# Designing a minibinder for a DUF4288 domain-containing protein

The target is a DUF4288 domain-containing protein from Bacillota.

Target sequence: MENQKPRKSSWGWYAVKVLYEAVISGNSIPDTIDENYSNSHKTYEESILLVKAQSPGQAYTFAEKKAKENEMDYENPYGEKVEWRFVQALDCFILFDETLQSGTELYSRSLRVPKGAPEDEVIAHYFPETVHENVVDENFILRNRLFNARPRPSN

Starting binder: MTLEEANATYLALVELDSGELRLVRVRVEAEPSDDPEKITVYLDIDDGEGVRPSYFIMARALIEKVARAVRRHLGVIGFAPISMRELSPEEVQ

A model of the two together, with the target as the first chain:
Amino acid sequence: MENQKPRKSSWGWYAVKVLYEAVISGNSIPDTIDENYSNSHKTYEESILLVKAQSPGQAYTFAEKKAKENEMDYENPYGEKVEWRFVQALDCFILFDETLQSGTELYSRSLRVPKGAPEDEVIAHYFPETVHENVVDENFILRNRLFNARPRPSN
Amino acid sequence: MTLEEANATYLALVELDSGELRLVRVRVEAEPSDDPEKITVYLDIDDGEGVRPSYFIMARALIEKVARAVRRHLGVIGFAPISMRELSPEEVQ
Repeated sequence: MENQKPRKSSWGWYAVKVLYEAVISGNSIPDTIDENYSNSHKTYEESILLVKAQSPGQAYTFAEKKAKENEMDYENPYGEKVEWRFVQALDCFILFDETLQSGTELYSRSLRVPKGAPEDEVIAHYFPETVHENVVDENFILRNRLFNARPRPSN
Repeated sequence: MTLEEANATYLALVELDSGELRLVRVRVEAEPSDDPEKITVYLDIDDGEGVRPSYFIMARALIEKVARAVRRHLGVIGFAPISMRELSPEEVQ
């Protein structure tokens, strides 16, 4: 077993995936119900937080603290209280580079599948939201070049 | 952040409860409420076939997080965003 020594300045960038849940409480007000109302589904939010830390364990701690700070609540049109609560961290990825630049890899995941699995079936299974040849794919926001035209943020 | 600075229009790829993907424009306007500690955030969700209005009421203190709240609200009402970006004034036209 390798001995572990304290480190004085071994900071690195980590990407930590966290999960939030929307918890809805209270009773809906019947007069407010519209076509957008649904109580048949619940909502989760997957988010990746970039943190600077000295270890994966510290990165989880920092990310979990930030996720708690990102909790919020609000009131929907139906009179219900919506609370967004941090559930847990799901994964942590240490960045290979000390600086962020175009092309920096922020997250990776290995997917092991049976050797004979066709590529299109792998994509359909793990990334069903991308499956198709229809017009939506041409309008897919992530591939629209206009998404790269932005000004610098102000303070 | 001022209420005017919170106003924006977003382009979002959303997943409906049916699993269908849809590209929508979401115009967002923040307004004061009777309670000075709160604001009302109005949304007009335009999918090209019609405009669906919605809103939510949040603490004024959280106004810097209005874009995150909009994304979260869209998800709760069945327009779950896969991606979302703010449109420039030129794009809004």

All structures and binding outcomes here are computed predictions rather than measurements.

## D17G/R72E

Q: What does D17G/R72E do to predicted binding?

A: It weakens it greatly, and the variant cannot be placed reliably on the target. In the starting binder, loop residue D17 rests against target H41. Binder R72, on the first helix, forms a salt bridge with target E45, hydrogen-bonds to the backbone of N70, and lies against M72 and W84. Glutamate would put a negative charge beside E45, a plausible source of trouble, though the loss of the D17 side chain may also matter.

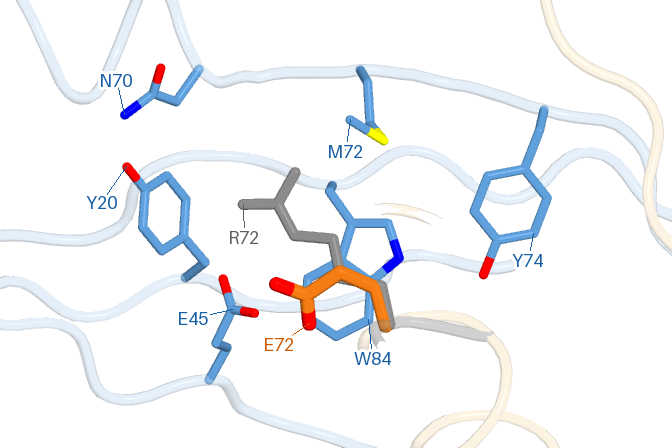
R72E, laid onto the earlier pose, near target E45, N70, M72 and W84, with the old side chain gray, the new one orange and target residues blue. Only one of the repeated predictions is pictured each time, with dashes for its possible hydrogen bonds; some don't hold up in repeat predictions, and the text doesn't count them.

## R72K/F79A

Q: What is the expected binding outcome of R72K/F79A?

A: Probably much diminished binding, again without a dependable pose. Lysine keeps the positive charge but lacks arginine's flat guanidinium group, which can donate hydrogen bonds in several directions. Binder F79, in a loop, has no consistent target contact, although shrinking it could disturb the binder's own fold. The starting binder remains the working design.

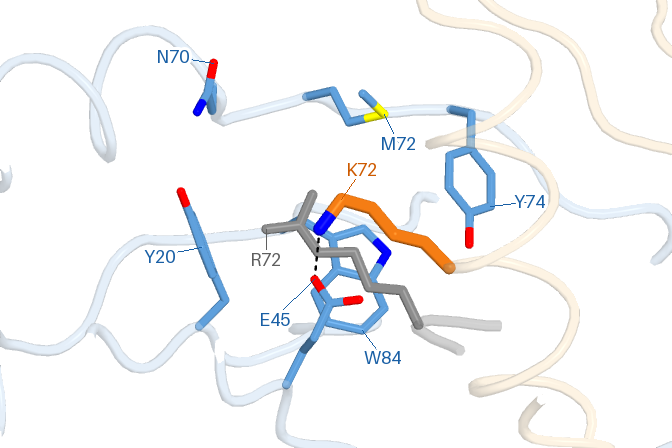
R72K near target E45, N70, M72 and W84.

## P53E/G75A

Q: Would the binder be predicted to bind better or worse after P53E/G75A?

A: Better, and both substitutions enter the working design. The pose shifts, but the contacts do not explain the gain. Binder position 53, on the fourth strand, makes no lasting contact before or after, and helix position 75 only grazes target T43. Alanine generally suits a helix better than glycine, and removing proline frees a backbone NH in a strand, so the benefit may be structural.

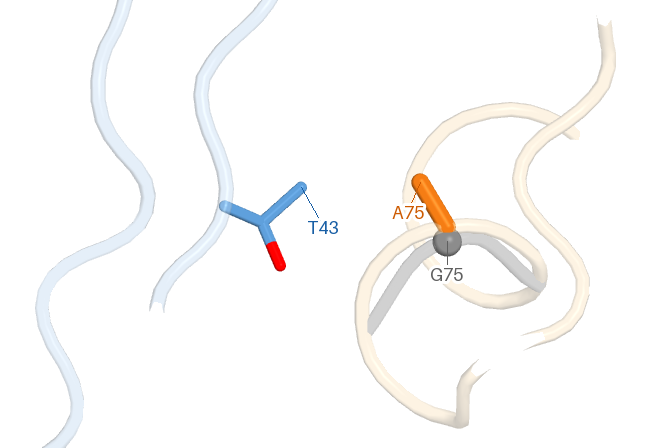
G75A beside target T43.

## D44R/V92I

Q: What does D44R/V92I do to predicted binding?

A: Nothing notable; it holds steady despite a shift in pose. Neither binder position 44, on the third strand, nor position 92, near the C-terminus, engages the target in either form, which may be why even a charge reversal is tolerated. The working design is unchanged.

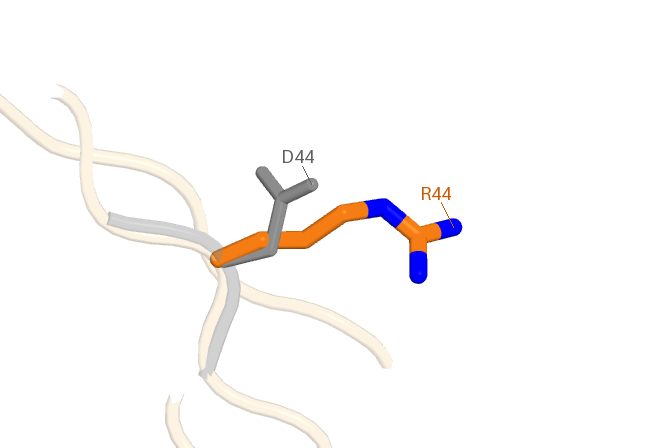
D44R, with the old binder laid onto the new pose and no target residue close enough to draw.

## R25L/V92I

Q: What is the expected binding outcome of R25L/V92I?

A: Probably improved binding, and both substitutions are kept. Binder R25, on the second strand, has no regular partner, whereas leucine settles against target F147, a natural match for a hydrophobic side chain. As the pose shifts, binder L11 meets target E138, binder R85 forms a salt bridge with it, and binder L87 reaches target L142. I92 still makes no consistent contact and brought no gain alongside D44R, so L25 is the likelier contributor.

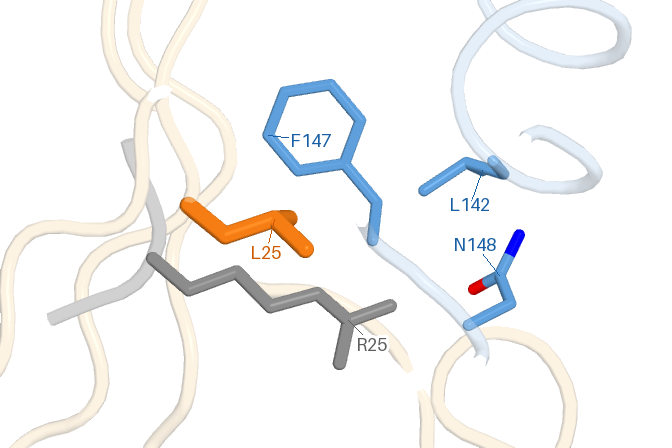
R25L near target L142, F147 and N148.

## L11M/R72E

Q: Would the binder be predicted to bind better or worse after L11M/R72E?

A: Much worse, apparently. Binder E72 still touches target E45 and W84, but a like-charge encounter replaces the salt bridge, and the links to target N70 and M72 disappear. Binder R71 pairs with E45 instead, evidently without making up the loss. On the first strand, binder position 11 trades target E138 for F147 in a shifted pose, while binder L25 loses F147. Repulsion at E45 probably contributes, and neither substitution is kept.

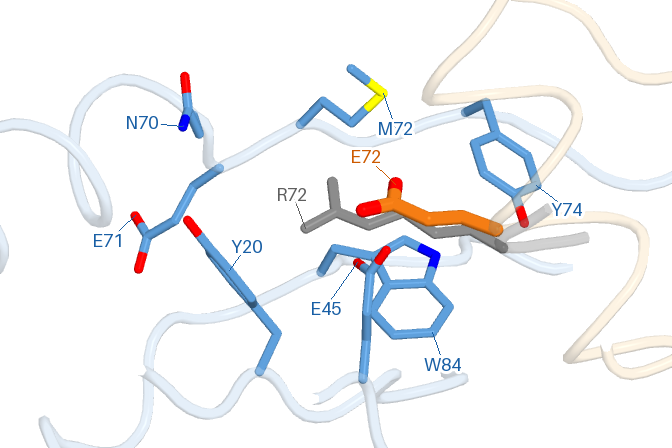
R72E near target E45, N70, M72 and W84.

## L25R/F79V

Q: What does L25R/F79V do to predicted binding?

A: It weakens it, so the working design stands. Restoring arginine at binder position 25 removes its contact with target F147. The pose moves, and although binder L13 gains target F140, binder L11, L23 and V76 lose target E138, I141 and T43, respectively. This supports a preference for leucine at 25, though F79V, which has no consistent target contact, could act through the fold.

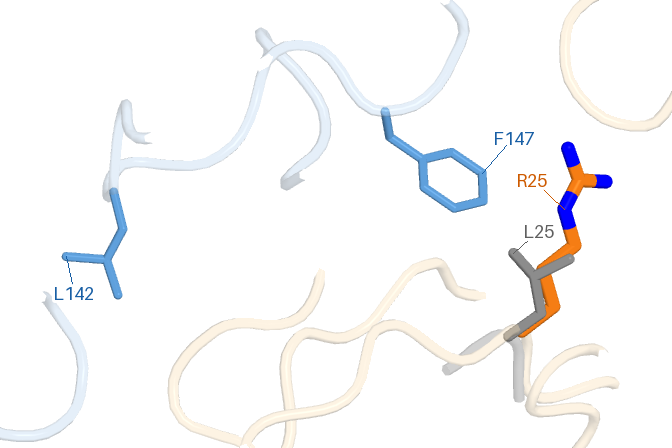
L25R near target L142 and F147.

## L13I/R72L

Q: What is the expected binding outcome of L13I/R72L?

A: Probably much diminished binding, and the variant is set aside. Binder position 13, on the first strand, has no stable contact as either residue. Leucine at 72 retains only target W84 and can form neither the salt bridge nor the side-chain hydrogen bond. Binder R68 takes up the backbone of target N70 and binder R71 takes up target E45, yet these neighbours seem to be poor stand-ins for R72.

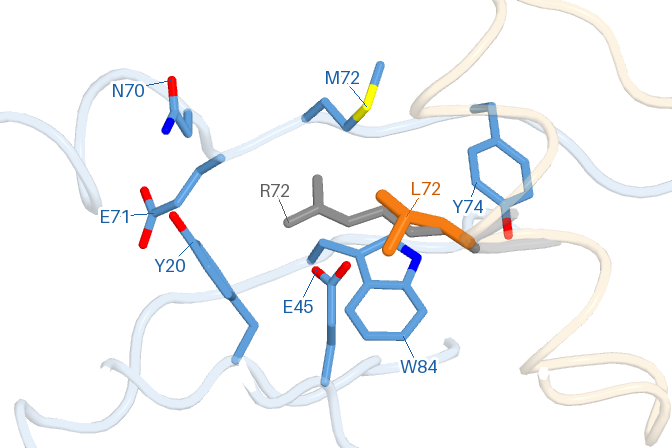
R72L near target E45, N70, M72 and W84.

## D46N/D47Q

Q: Would the binder be predicted to bind better or worse after D46N/D47Q?

A: Neither; it should be similar. These binder aspartates, where the third strand meets a loop, only brush target F147, and their neutral replacements make no lasting contact. In the shifted pose, binder R52 gains a salt bridge with target E35 and a hydrogen bond to N36. The new contacts bring no net advantage, and the substitutions are not kept.

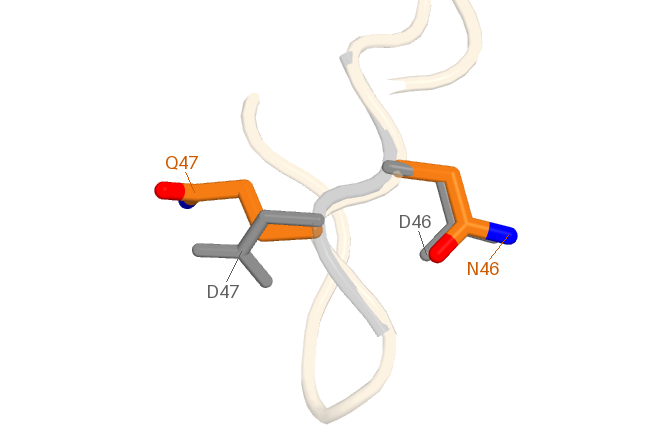
D46N/D47Q, with the old binder laid onto the new pose and no target residue close enough to draw.

## L21N/Y55E

Q: What does L21N/Y55E do to predicted binding?

A: It weakens it, and the working design stays. Binder position 21, on the second strand, gives up its contact with target E129 and instead hydrogen-bonds to H132. Position 55, on the fourth strand, still touches target P77, but nearby binder I57 no longer nestles against target E75. Both substitutions trade hydrophobic surface for polar groups, and glutamate may cover a proline ring less well than an aromatic residue does.

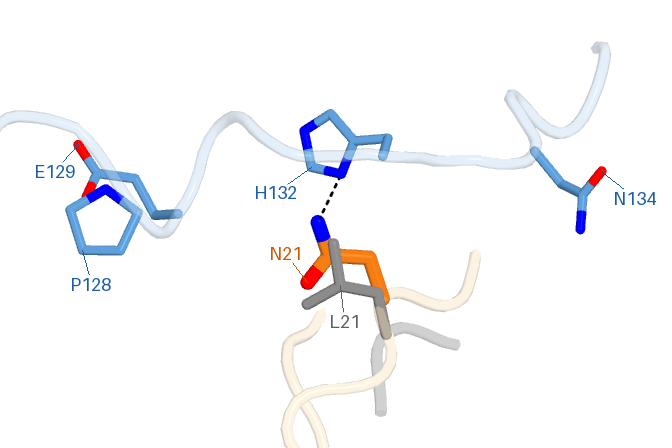
L21N near target P128, E129, H132 and N134.

## D17T/V76K

Q: What is the expected binding outcome of D17T/V76K?

A: Probably much diminished binding, with no trustworthy placement on the target, so neither substitution is kept. In the working design, binder V76 sits on the helix against target T43 and W84. A long, charged lysine is plausibly a poor fit for that largely nonpolar spot. However, D17T also alters the binder's contact point with target H41, so the cause remains open.

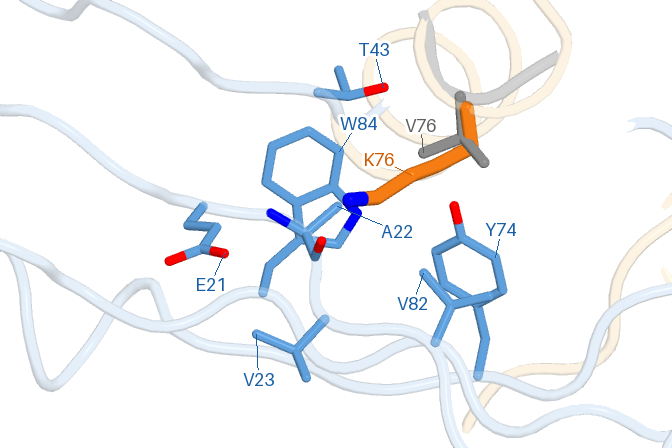
V76K, laid onto the earlier pose, near target T43, Y74, V82 and W84.

## R72Y/H73A

Q: Would the binder be predicted to bind better or worse after R72Y/H73A?

A: Far worse, it appears, and the variant is dropped. Tyrosine at binder position 72 lies against target M72 and W84 but loses the polar links to E45 and N70. Next along the helix, alanine contacts target Y74, which histidine only skimmed. The pose shifts, binder R71 again pairs with target E45, and binder A69 and V76 lose target M72 and T43. Aromatic bulk seems unable to replace arginine's polar interactions.

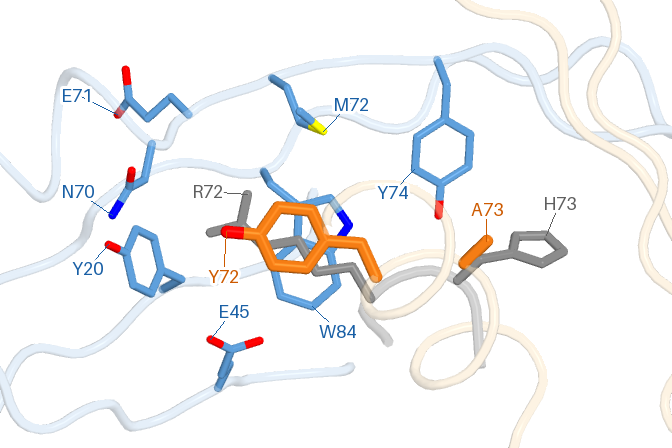
R72Y/H73A near target E45, N70, M72, Y74 and W84.

## L11G/R72K

Q: What does L11G/R72K do to predicted binding?

A: It weakens it sharply, leaving the working design in place. Binder K72 preserves the salt bridge with target E45 and the contacts with M72 and W84, but misses the backbone of N70. In the shifted pose, binder R68 also loses target N70 and M72. Glycine at binder position 11 gives up target E138 and may loosen its strand. Either substitution could be costly, but both lysine variants suggest that charge alone is insufficient at 72.

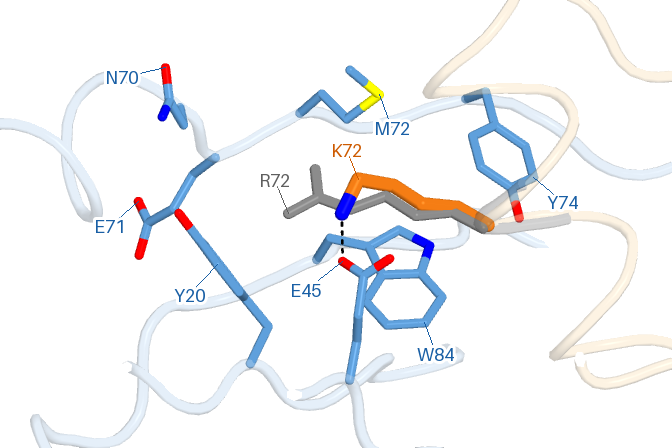
R72K near target E45, N70, M72 and W84.

## L21M/Y55F

Q: What is the expected binding outcome of L21M/Y55F?

A: Probably unchanged binding, so the pair is not adopted. Binder M21 keeps target E129 and also reaches H132, while binder F55 rests on target P77 as tyrosine did. Binder L25 loses target F147 at no evident net cost. Compared with L21N/Y55E, this suggests that hydrophobic character matters at one or both positions and that the tyrosine hydroxyl is dispensable.

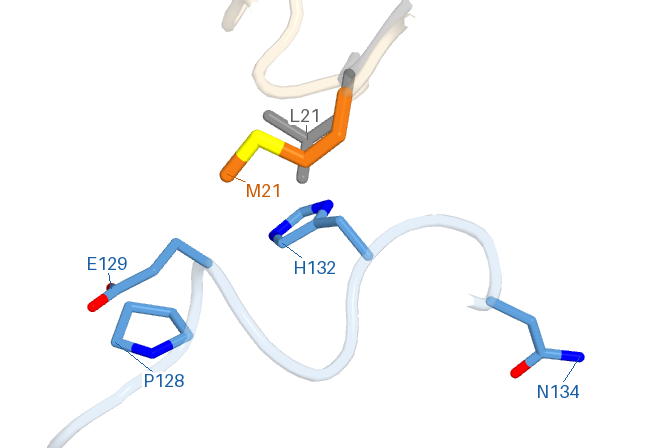
L21M near target P128, E129, H132 and N134.

## Y55F/H73D

Q: Would the binder be predicted to bind better or worse after Y55F/H73D?

A: Better, and both substitutions join the working design. Binder F55 maintains the contact with target P77. Where binder H73 only skimmed target Y74 and P77, aspartate sits against Y74 and hydrogen-bonds to it, a role suited to a short side chain with good acceptor atoms. The gain comes despite looser fits of binder I57 against target E75 and binder L87 against target L142. Y55F gave no benefit alongside L21M, so H73D is the likelier source, though it is never tested alone.

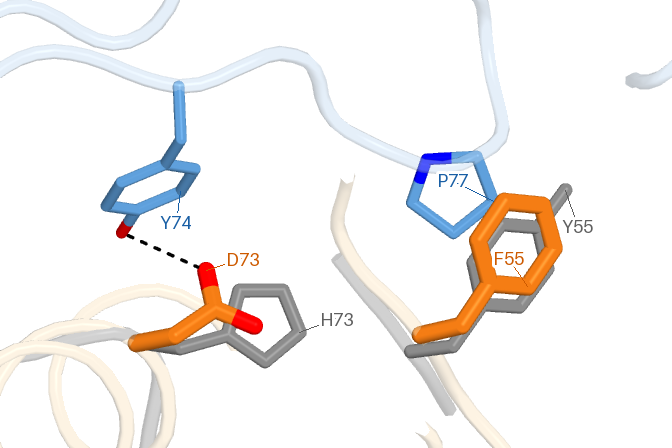
Y55F/H73D beside target Y74 and P77.

## What this target wants from a binder

The best design carries R25L/P53E/Y55F/H73D/G75A/V92I. It has a confidently modelled interface and is predicted to bind far better than the starting binder.

Final sequence: MTLEEANATYLALVELDSGELRLVLVRVEAEPSDDPEKITVYLDIDDGEGVRESFFIMARALIEKVARAVRRDLAVIGFAPISMRELSPEEIQ

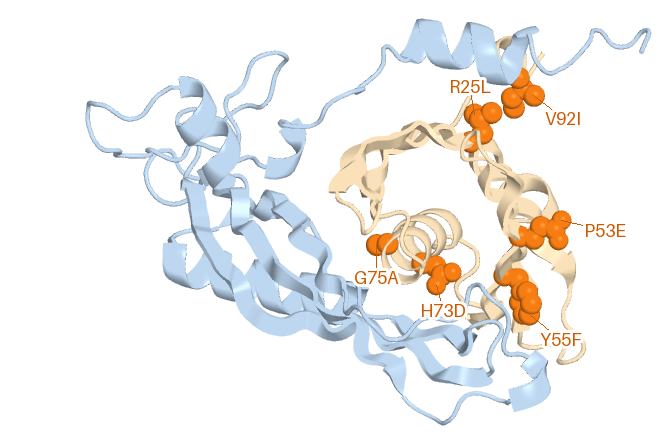
The final complex, with the target pale blue, the binder pale orange and side chains that differ from the start as orange spheres.

The predictions favor arginine at binder position 72, where it joins target E45, the N70 backbone, M72 and W84. Every variant that replaces it fares far worse, although each also carries another substitution. On the same helix, the favored design has R68 pairing with target E45, A69 against target M72, a hydrogen-bonding aspartate at 73 for target Y74, and a compact, nonpolar V76 against target T43 and W84.

Along the fourth strand, the predictions favor aromatic residues at binder positions 55 and 56, facing target P77 and Y74, while binder I57 pairs backbone to backbone with target E75. Elsewhere, binder L11, L21 and L23 provide hydrophobic cover across target H132, V135, V136, E138 and I141. Leucine also appears preferable to arginine at 25, although its contact with target F147 is not a steady feature of the final model. Binder R85 and D46 form salt bridges with target E138 and R145, though an earlier variant tolerates losing D46.

The predictions argue against replacing binder R72, above all with a negative charge beside target E45. With less certainty, because the substitutions come in pairs, they also disfavor lysine at 76, glycine at 11, asparagine at 21 together with glutamate at 55, and the loss of D17 or F79.